# A nanobody against an ABM domain-containing protein, edit by edit

Picture a tryptophan on a helix, with phenylalanines and arginines for company and a proline-rich loop leading into a strand nearby. That was the site on our target, an ABM domain-containing protein.

The target sequence: MITEIAQIEVKPGSEKDFEAAVAKAESIFKRCKGWKSFELHRSIEKPSRYRLHIKWETLENHTVDFRESSNFQEWRALVGPHFASPPEVEHTNTVASF

The starting nanobody: QLQLQESGPGLVKPSETLSLTCTVSGGSISSYRIYWGWIRQPPGKGLEWIGHINDYLITDYNPSLENRVTISVDTSKNQFSLKLSSVTAADTAVYYCARAERYFGSSEKLYFDYRGQGTLVTVSS

This is the structural model for those sequences.
Amino acid sequence: MITEIAQIEVKPGSEKDFEAAVAKAESIFKRCKGWKSFELHRSIEKPSRYRLHIKWETLENHTVDFRESSNFQEWRALVGPHFASPPEVEHTNTVASF
Amino acid sequence: QLQLQESGPGLVKPSETLSLTCTVSGGSISSYRIYWGWIRQPPGKGLEWIGHINDYLITDYNPSLENRVTISVDTSKNQFSLKLSSVTAADTAVYYCARAERYFGSSEKLYFDYRGQGTLVTVSS
């Protein structure tokens, strides 16, 4: 299991609409192979900055299966209009947990 | 193996729209952290960045061209395209489609790591 971390800058003034769009995406992710969980975090210091924390069973579940699917196109249509700049994406392994 | 192939008319009349398509094979147009771009080289001059588009369809254009340029993606065909409106003889160049990868916290300048063979577009009446 890996964590996708995406940092998103939202257009100033679009924050509530972005959050509402993300709320509509549950059914999209439930159809995704290897999807495990989804969290949207809003930065306290920079209120237009968000982070997605999405857990996938494998890296390829995100980078291949999701990215090449109609699910990605639906997700992009919902949230893409709210982005001020391209998301910054990385993937992590959990190496400690308490 | 990733390949990029430009296609489109080699001759465009002044004031018309230059339209090119780049077909991507050996990789997905929807890949994360990947930017799909257009660059050109006018005769006897260096490479000029035209613009790029990412997997979320966010575009960035050369300010000197931005009011004439549209870059778009057709996900179903694994293609991206360039439209450059109101062309003049100054737009005669070899046009290349290209790929770049951008990492978190990277510099403002993109590095294109793949590029097509290029296609000459001549603007002439």

Every verdict on binding came from a predicted interface, so structures and outcomes alike were computed, not measured.

At the outset, the binder's CDR2 set Y56 against that tryptophan, target W75, and paired D55 with target R67. CDR1 reached the target's helices and strand, while CDR3 met target E88. Each mutant was built on the best design so far, the current lead, and compared with it.

## Y32W/D55W

With Y32W/D55W, computed binding went down sharply. Binder Y32, in CDR1, had rested against target T63, R67, V89 and H91, and D55 had formed a salt bridge with target R67. The mutant could not be placed reliably; added bulk and lost charge were both plausible causes.

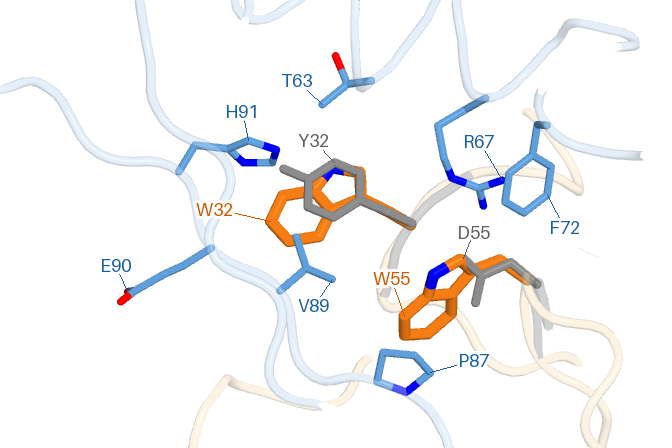
Y32W/D55W near target T63, R67, V89 and H91, with old side chains gray, new ones orange and target residues blue. Each close-up shows one of several predicted models, with close polar atoms joined by dashes; the discussion ignores those that don't recur across predictions.

## N54S/R102K

The calculation favored N54S/R102K, which became the current lead. The smaller serine in CDR2 still met target P86, and the lysine in CDR3, like the arginine before it, only grazed target E88. Elsewhere, binder S30 gained a hydrogen bond to target Q73 and binder Y32 reached target H62, suggesting that the loops had settled differently.

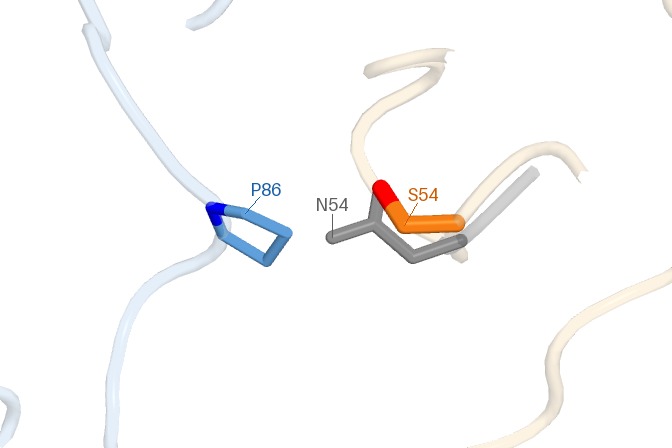
N54S beside target P86.

## I58E/F104Y

I58E/F104Y was predicted to diminish binding greatly. In CDR2, glutamate kept isoleucine's contacts with target S85 and P86 but lost F83. In CDR3, tyrosine lay along target E88, V89 and E90, as phenylalanine had. A charge beside a largely nonpolar loop may have been costly, though the new hydroxyl could also have contributed.

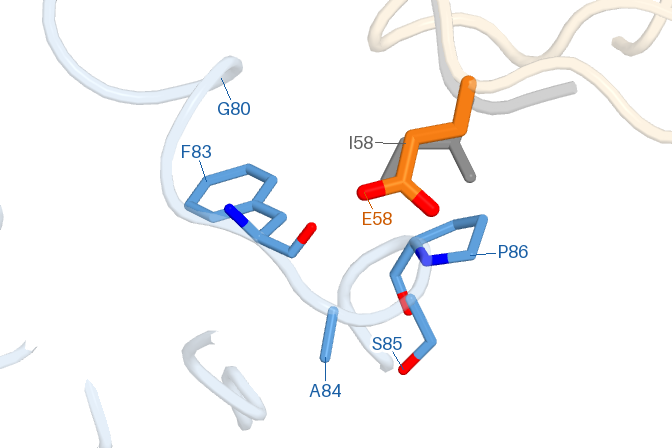
I58E beside target F83, S85 and P86.

## Y56F/G105N

Computed binding went down for Y56F/G105N. Phenylalanine stayed in the pocket of target F72, W75, R76, F83 and P87, but lacked the hydroxyl to hydrogen-bond with W75. In CDR3, asparagine lost glycine's backbone hydrogen bond to target E88. Either loss could have mattered.

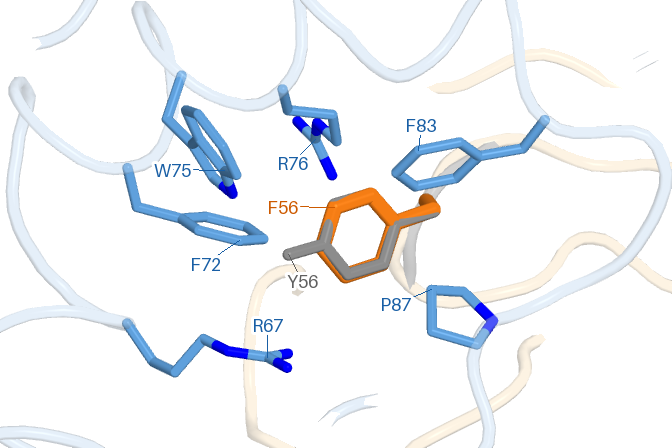
Y56F among target F72, W75, R76, F83 and P87.

## S30N/E108G

S30N/E108G was predicted to boost binding, and both edits were carried forward. In CDR1, asparagine stayed against target F72 and traded serine's hydrogen bond with Q73 for one with R76, while its backbone bonded to target R67. Position 108, in CDR3, made no lasting contact before or after. The longer amide perhaps suited the arginines, although its effect was not isolated.

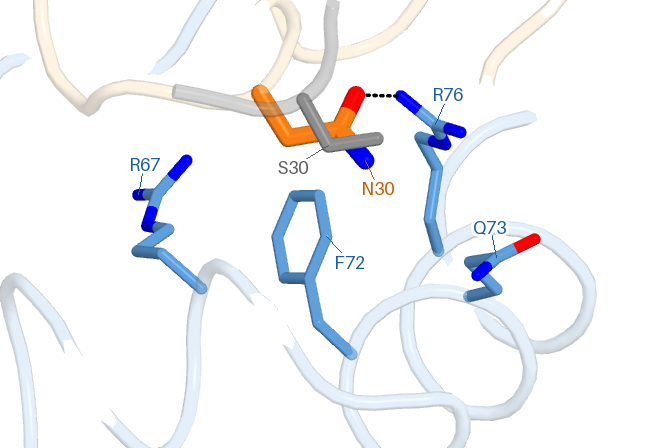
S30N with target R67, F72, Q73 and R76.

## Y56W/G105P

The calculation disfavored Y56W/G105P. Tryptophan reached beyond tyrosine's contacts to target V79 and G80, yet gave up the hydrogen bond to W75. Proline, which has no backbone NH, lost glycine's bond to target E88. Covering more surface apparently did not compensate.

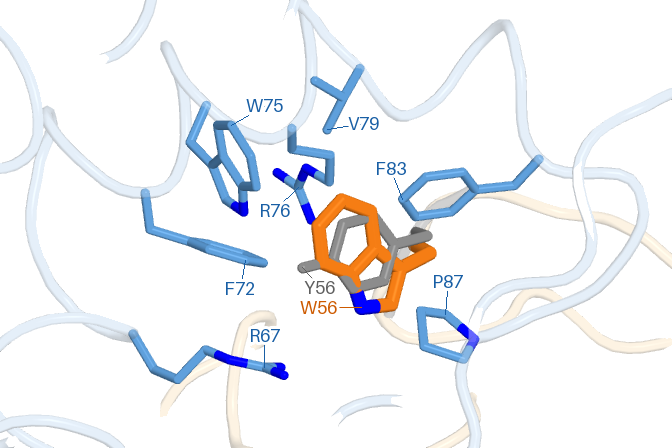
Y56W among target F72, W75, V79 and F83.

## Y32I/G105R

Y32I/G105R left computed binding about level, so the current lead stayed. Isoleucine retained target R67 and V89 but let go of T63 and H91, and arginine lost the backbone bond to target E88. Binder R33 gained a hydrogen bond to the backbone of target V89, possibly offsetting those losses.

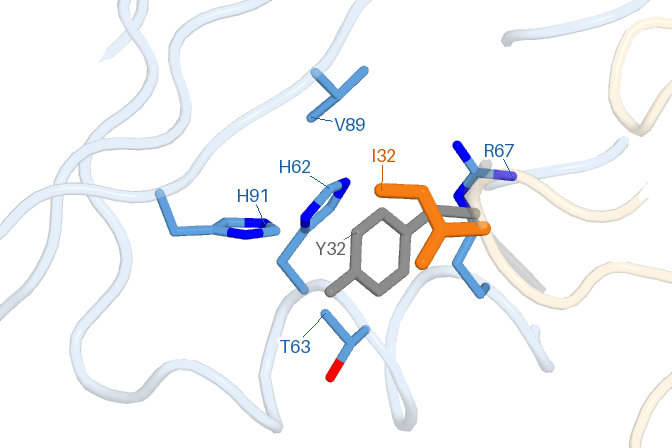
Y32I near target T63, R67, V89 and H91.

## S28H/S54F

Computed binding fell steeply with S28H/S54F. Binder S28, in CDR1, had only brushed target E68, whereas S54 had sat against target P86. No dependable arrangement emerged for the mutant. Perhaps a space that accepted asparagine and serine was too tight for phenylalanine, but the histidine could not be cleared of blame.

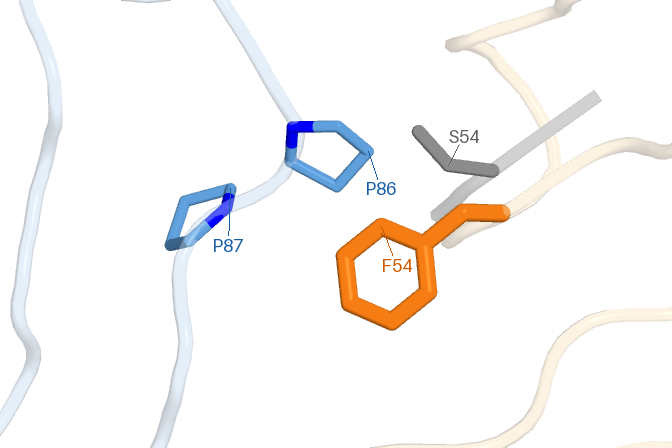
S54F beside target P86 and P87.

## Y56L/F104Y

Y56L/F104Y was strongly disfavored by the calculation. Binder Y56 had filled the pocket at target W75, and F104 had covered target Q7 and E88 through E90. The mutant's placement was too uncertain to read contacts from, though leucine offered neither tyrosine's ring nor its hydroxyl.

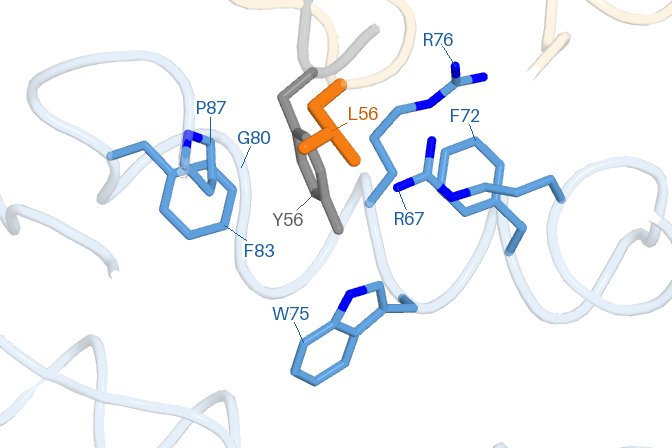
Y56L with target F72, W75 and F83.

## Y32F/D55M

For Y32F/D55M, the prediction was a large loss of binding. Methionine kept the backbone bond to target R76 and touched F72, but could not replace aspartate's salt bridge with R67. Phenylalanine left target V89 and H91 for H62. Binder N30 also lost its bond to target R76, so the disturbance seemed to spread around both arginines.

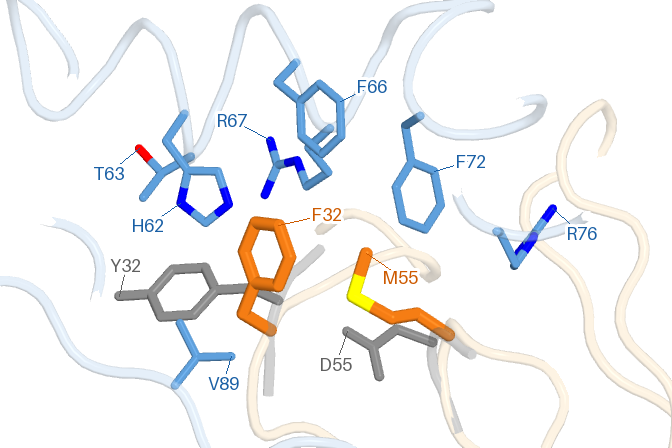
Y32F/D55M near target H62, R67, F72 and R76.

## L57Q/F104Y

L57Q/F104Y lowered computed binding. Glutamine, in CDR2, leaned on target R76 as leucine had, while tyrosine lost phenylalanine's contact with target Q7. A new salt bridge between binder K102 and target E88 was evidently not enough. F104Y had now fared poorly with different partners, casting suspicion on its hydroxyl.

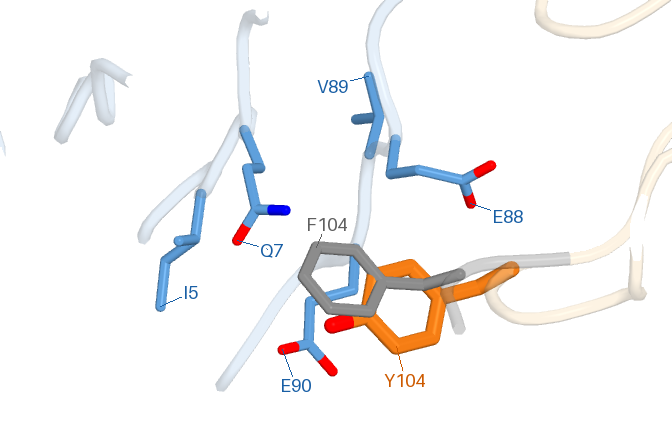
F104Y beside target Q7, E88, V89 and E90.

## Y32Q/I58V

The calculation heavily disfavored Y32Q/I58V. Glutamine merely skimmed target T63, R67, V89 and H91, where tyrosine had made firm contact, while valine preserved isoleucine's contacts with target S85 and P86. Loosening position 32 with nothing gained in return was one possible explanation.

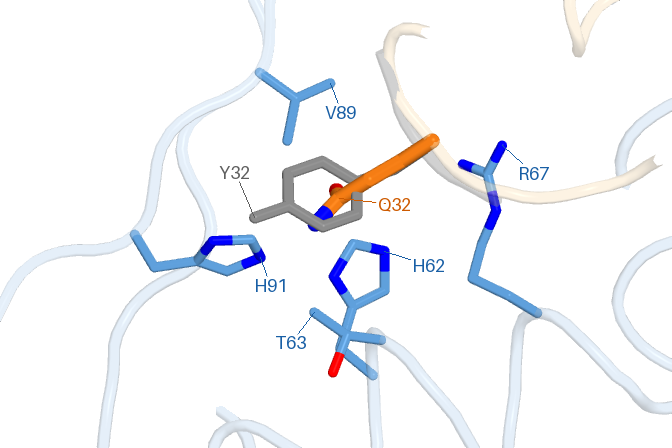
Y32Q near target H62, T63, R67, V89 and H91.

## Y32D/I58M

Computed binding went up with Y32D/I58M, making it the current lead. Aspartate gave up target T63, V89 and H91 and sat against H62 and R67, where its negative charge plausibly complemented the arginine. Binder R33 now rested on target V89. Meanwhile, the long, flexible methionine added target F83 and A84 to isoleucine's S85 and P86. Either edit, or both, could have supplied the gain.

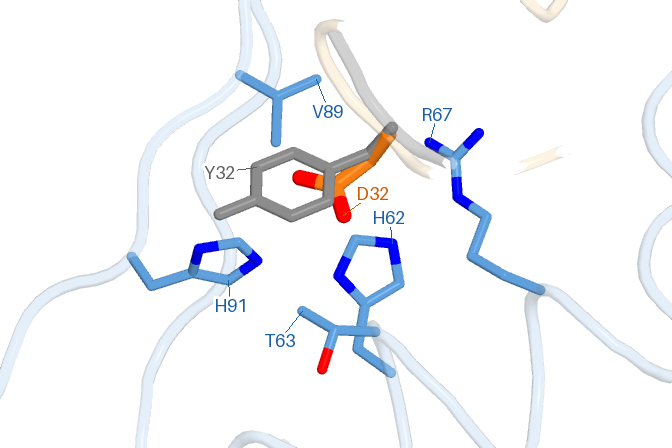
Y32D with target H62, R67 and V89.

## R33A/Y56F

R33A/Y56F sent computed binding far down. Alanine, in CDR1, lost arginine's contact with target V89, and phenylalanine again dropped the hydrogen bond to target W75. Binder D32 gained a salt bridge with target R67, which apparently could not make up the difference.

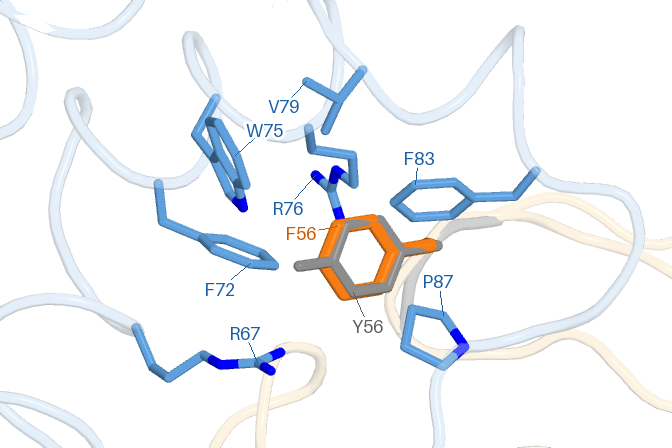
Y56F amid target F72, W75, R76 and F83.

## D32Y/M58L

D32Y/M58L was predicted to diminish binding. Tyrosine recovered its old contacts, but binder R33 came off target V89. Leucine held target S85 and P86 without reaching F83 or A84, hinting that shape mattered at position 58 as well as hydrophobicity.

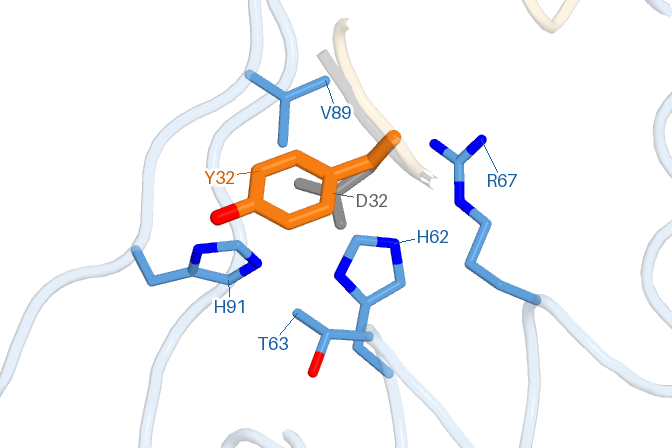
D32Y near target T63, R67, V89 and H91.

## N30M/S31D

A large drop in computed binding followed N30M/S31D. Methionine kept the backbone bond to target R67 and the contact with F72, but lost asparagine's hydrogen bond to R76. Next door in CDR1, aspartate hardly engaged target R67, much like serine. The missing bond was a likely contributor, although the added charge might also have hurt.

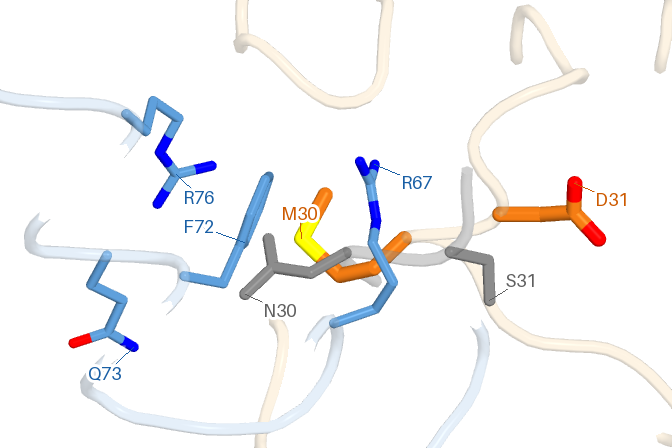
N30M/S31D with target R67, F72, Q73 and R76.

## Y35W/D55G

Y35W/D55G was sharply disfavored by the calculation. Tryptophan, in CDR1, met target P86 as tyrosine had. Glycine lost the salt bridge to target R67 and the backbone bond to R76, bonding to R67 through its backbone instead. Binder N30 also shifted from target F72 and R76 toward R67. These new hydrogen bonds seemed a poor substitute for the charge pair.

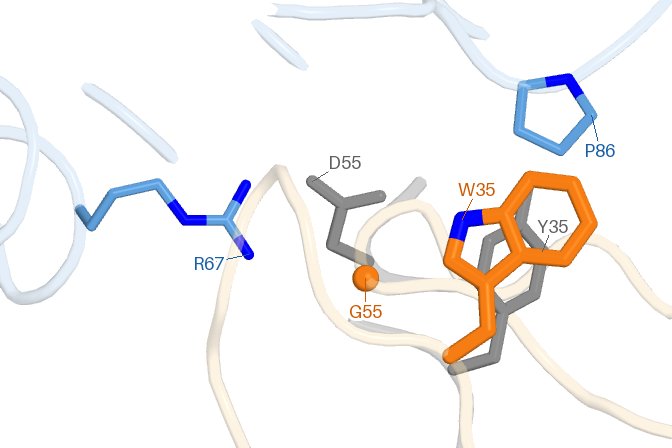
Y35W/D55G with target R67 and P86.

## Y56M/G105Y

With Y56M/G105Y, predicted binding was greatly diminished. Methionine retained target F72, R76 and F83 but lost P87 and W75, hydrogen bond included. Tyrosine at 105 forfeited glycine's bond to target E88 and found no stable partner. A flexible chain appeared unable to fill the pocket as Y56 had.

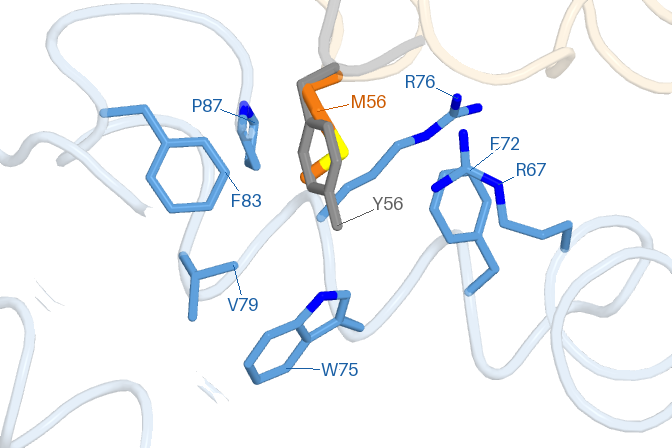
Y56M among target F72, W75, F83 and P87.

## S28Q/F104L

Computed binding declined with S28Q/F104L. Glutamine reached target E68, which serine had only grazed. Leucine kept target Q7, E88 and E90, and exchanged the ring's contact with V89 for a hydrogen bond between backbones. These contacts did not readily explain the decline.

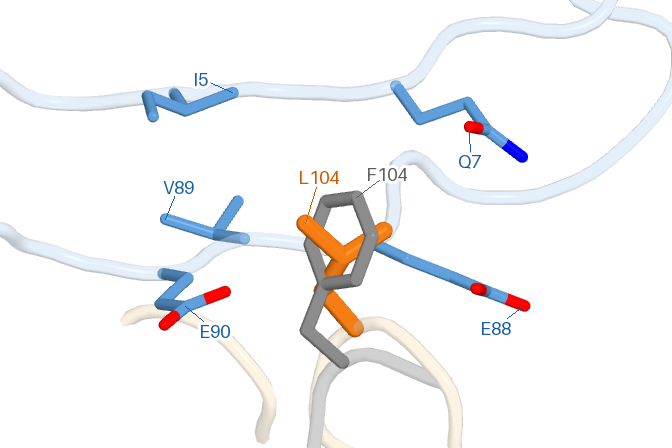
F104L beside target Q7, E88, V89 and E90.

## S30N/Y32D/N54S/I58M/R102K/E108G

The best design overall combined N54S/R102K, S30N/E108G and Y32D/I58M. Its interface was confidently modelled, and its computed binding stood far above that of the start.

Its sequence: QLQLQESGPGLVKPSETLSLTCTVSGGSINSDRIYWGWIRQPPGKGLEWIGHISDYLMTDYNPSLENRVTISVDTSKNQFSLKLSSVTAADTAVYYCARAEKYFGSSGKLYFDYRGQGTLVTVSS

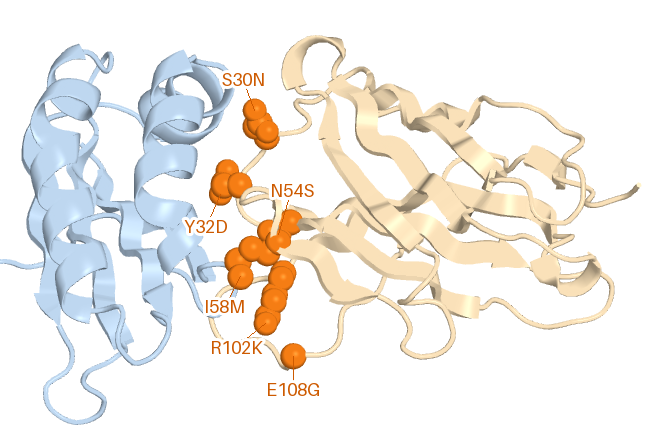
The whole final complex, target pale blue and binder pale orange, with side chains that differ from the start as orange spheres.

So what did this target want? Because edits came in pairs, each lesson remained an inference. The predictions most consistently favored tyrosine at binder position 56, filling the aromatic pocket and bonding to target W75, and aspartate at 55, pairing with target R67.

Around that core, they favored a binder with asparagine at 30 to bond with target R76, a small residue at 54 against target P86, methionine at 58 along the target's F83 loop, and phenylalanine at 104 over the strand. Binder position 32 accepted more than one chemistry, with aspartate near target R67 doing well while binder R33 covered target V89.

The changes to avoid, by these predictions, were removing the ring or hydroxyl at binder position 56, neutralizing 55, crowding 54, putting a negative charge at 58 and adding a hydroxyl at 104.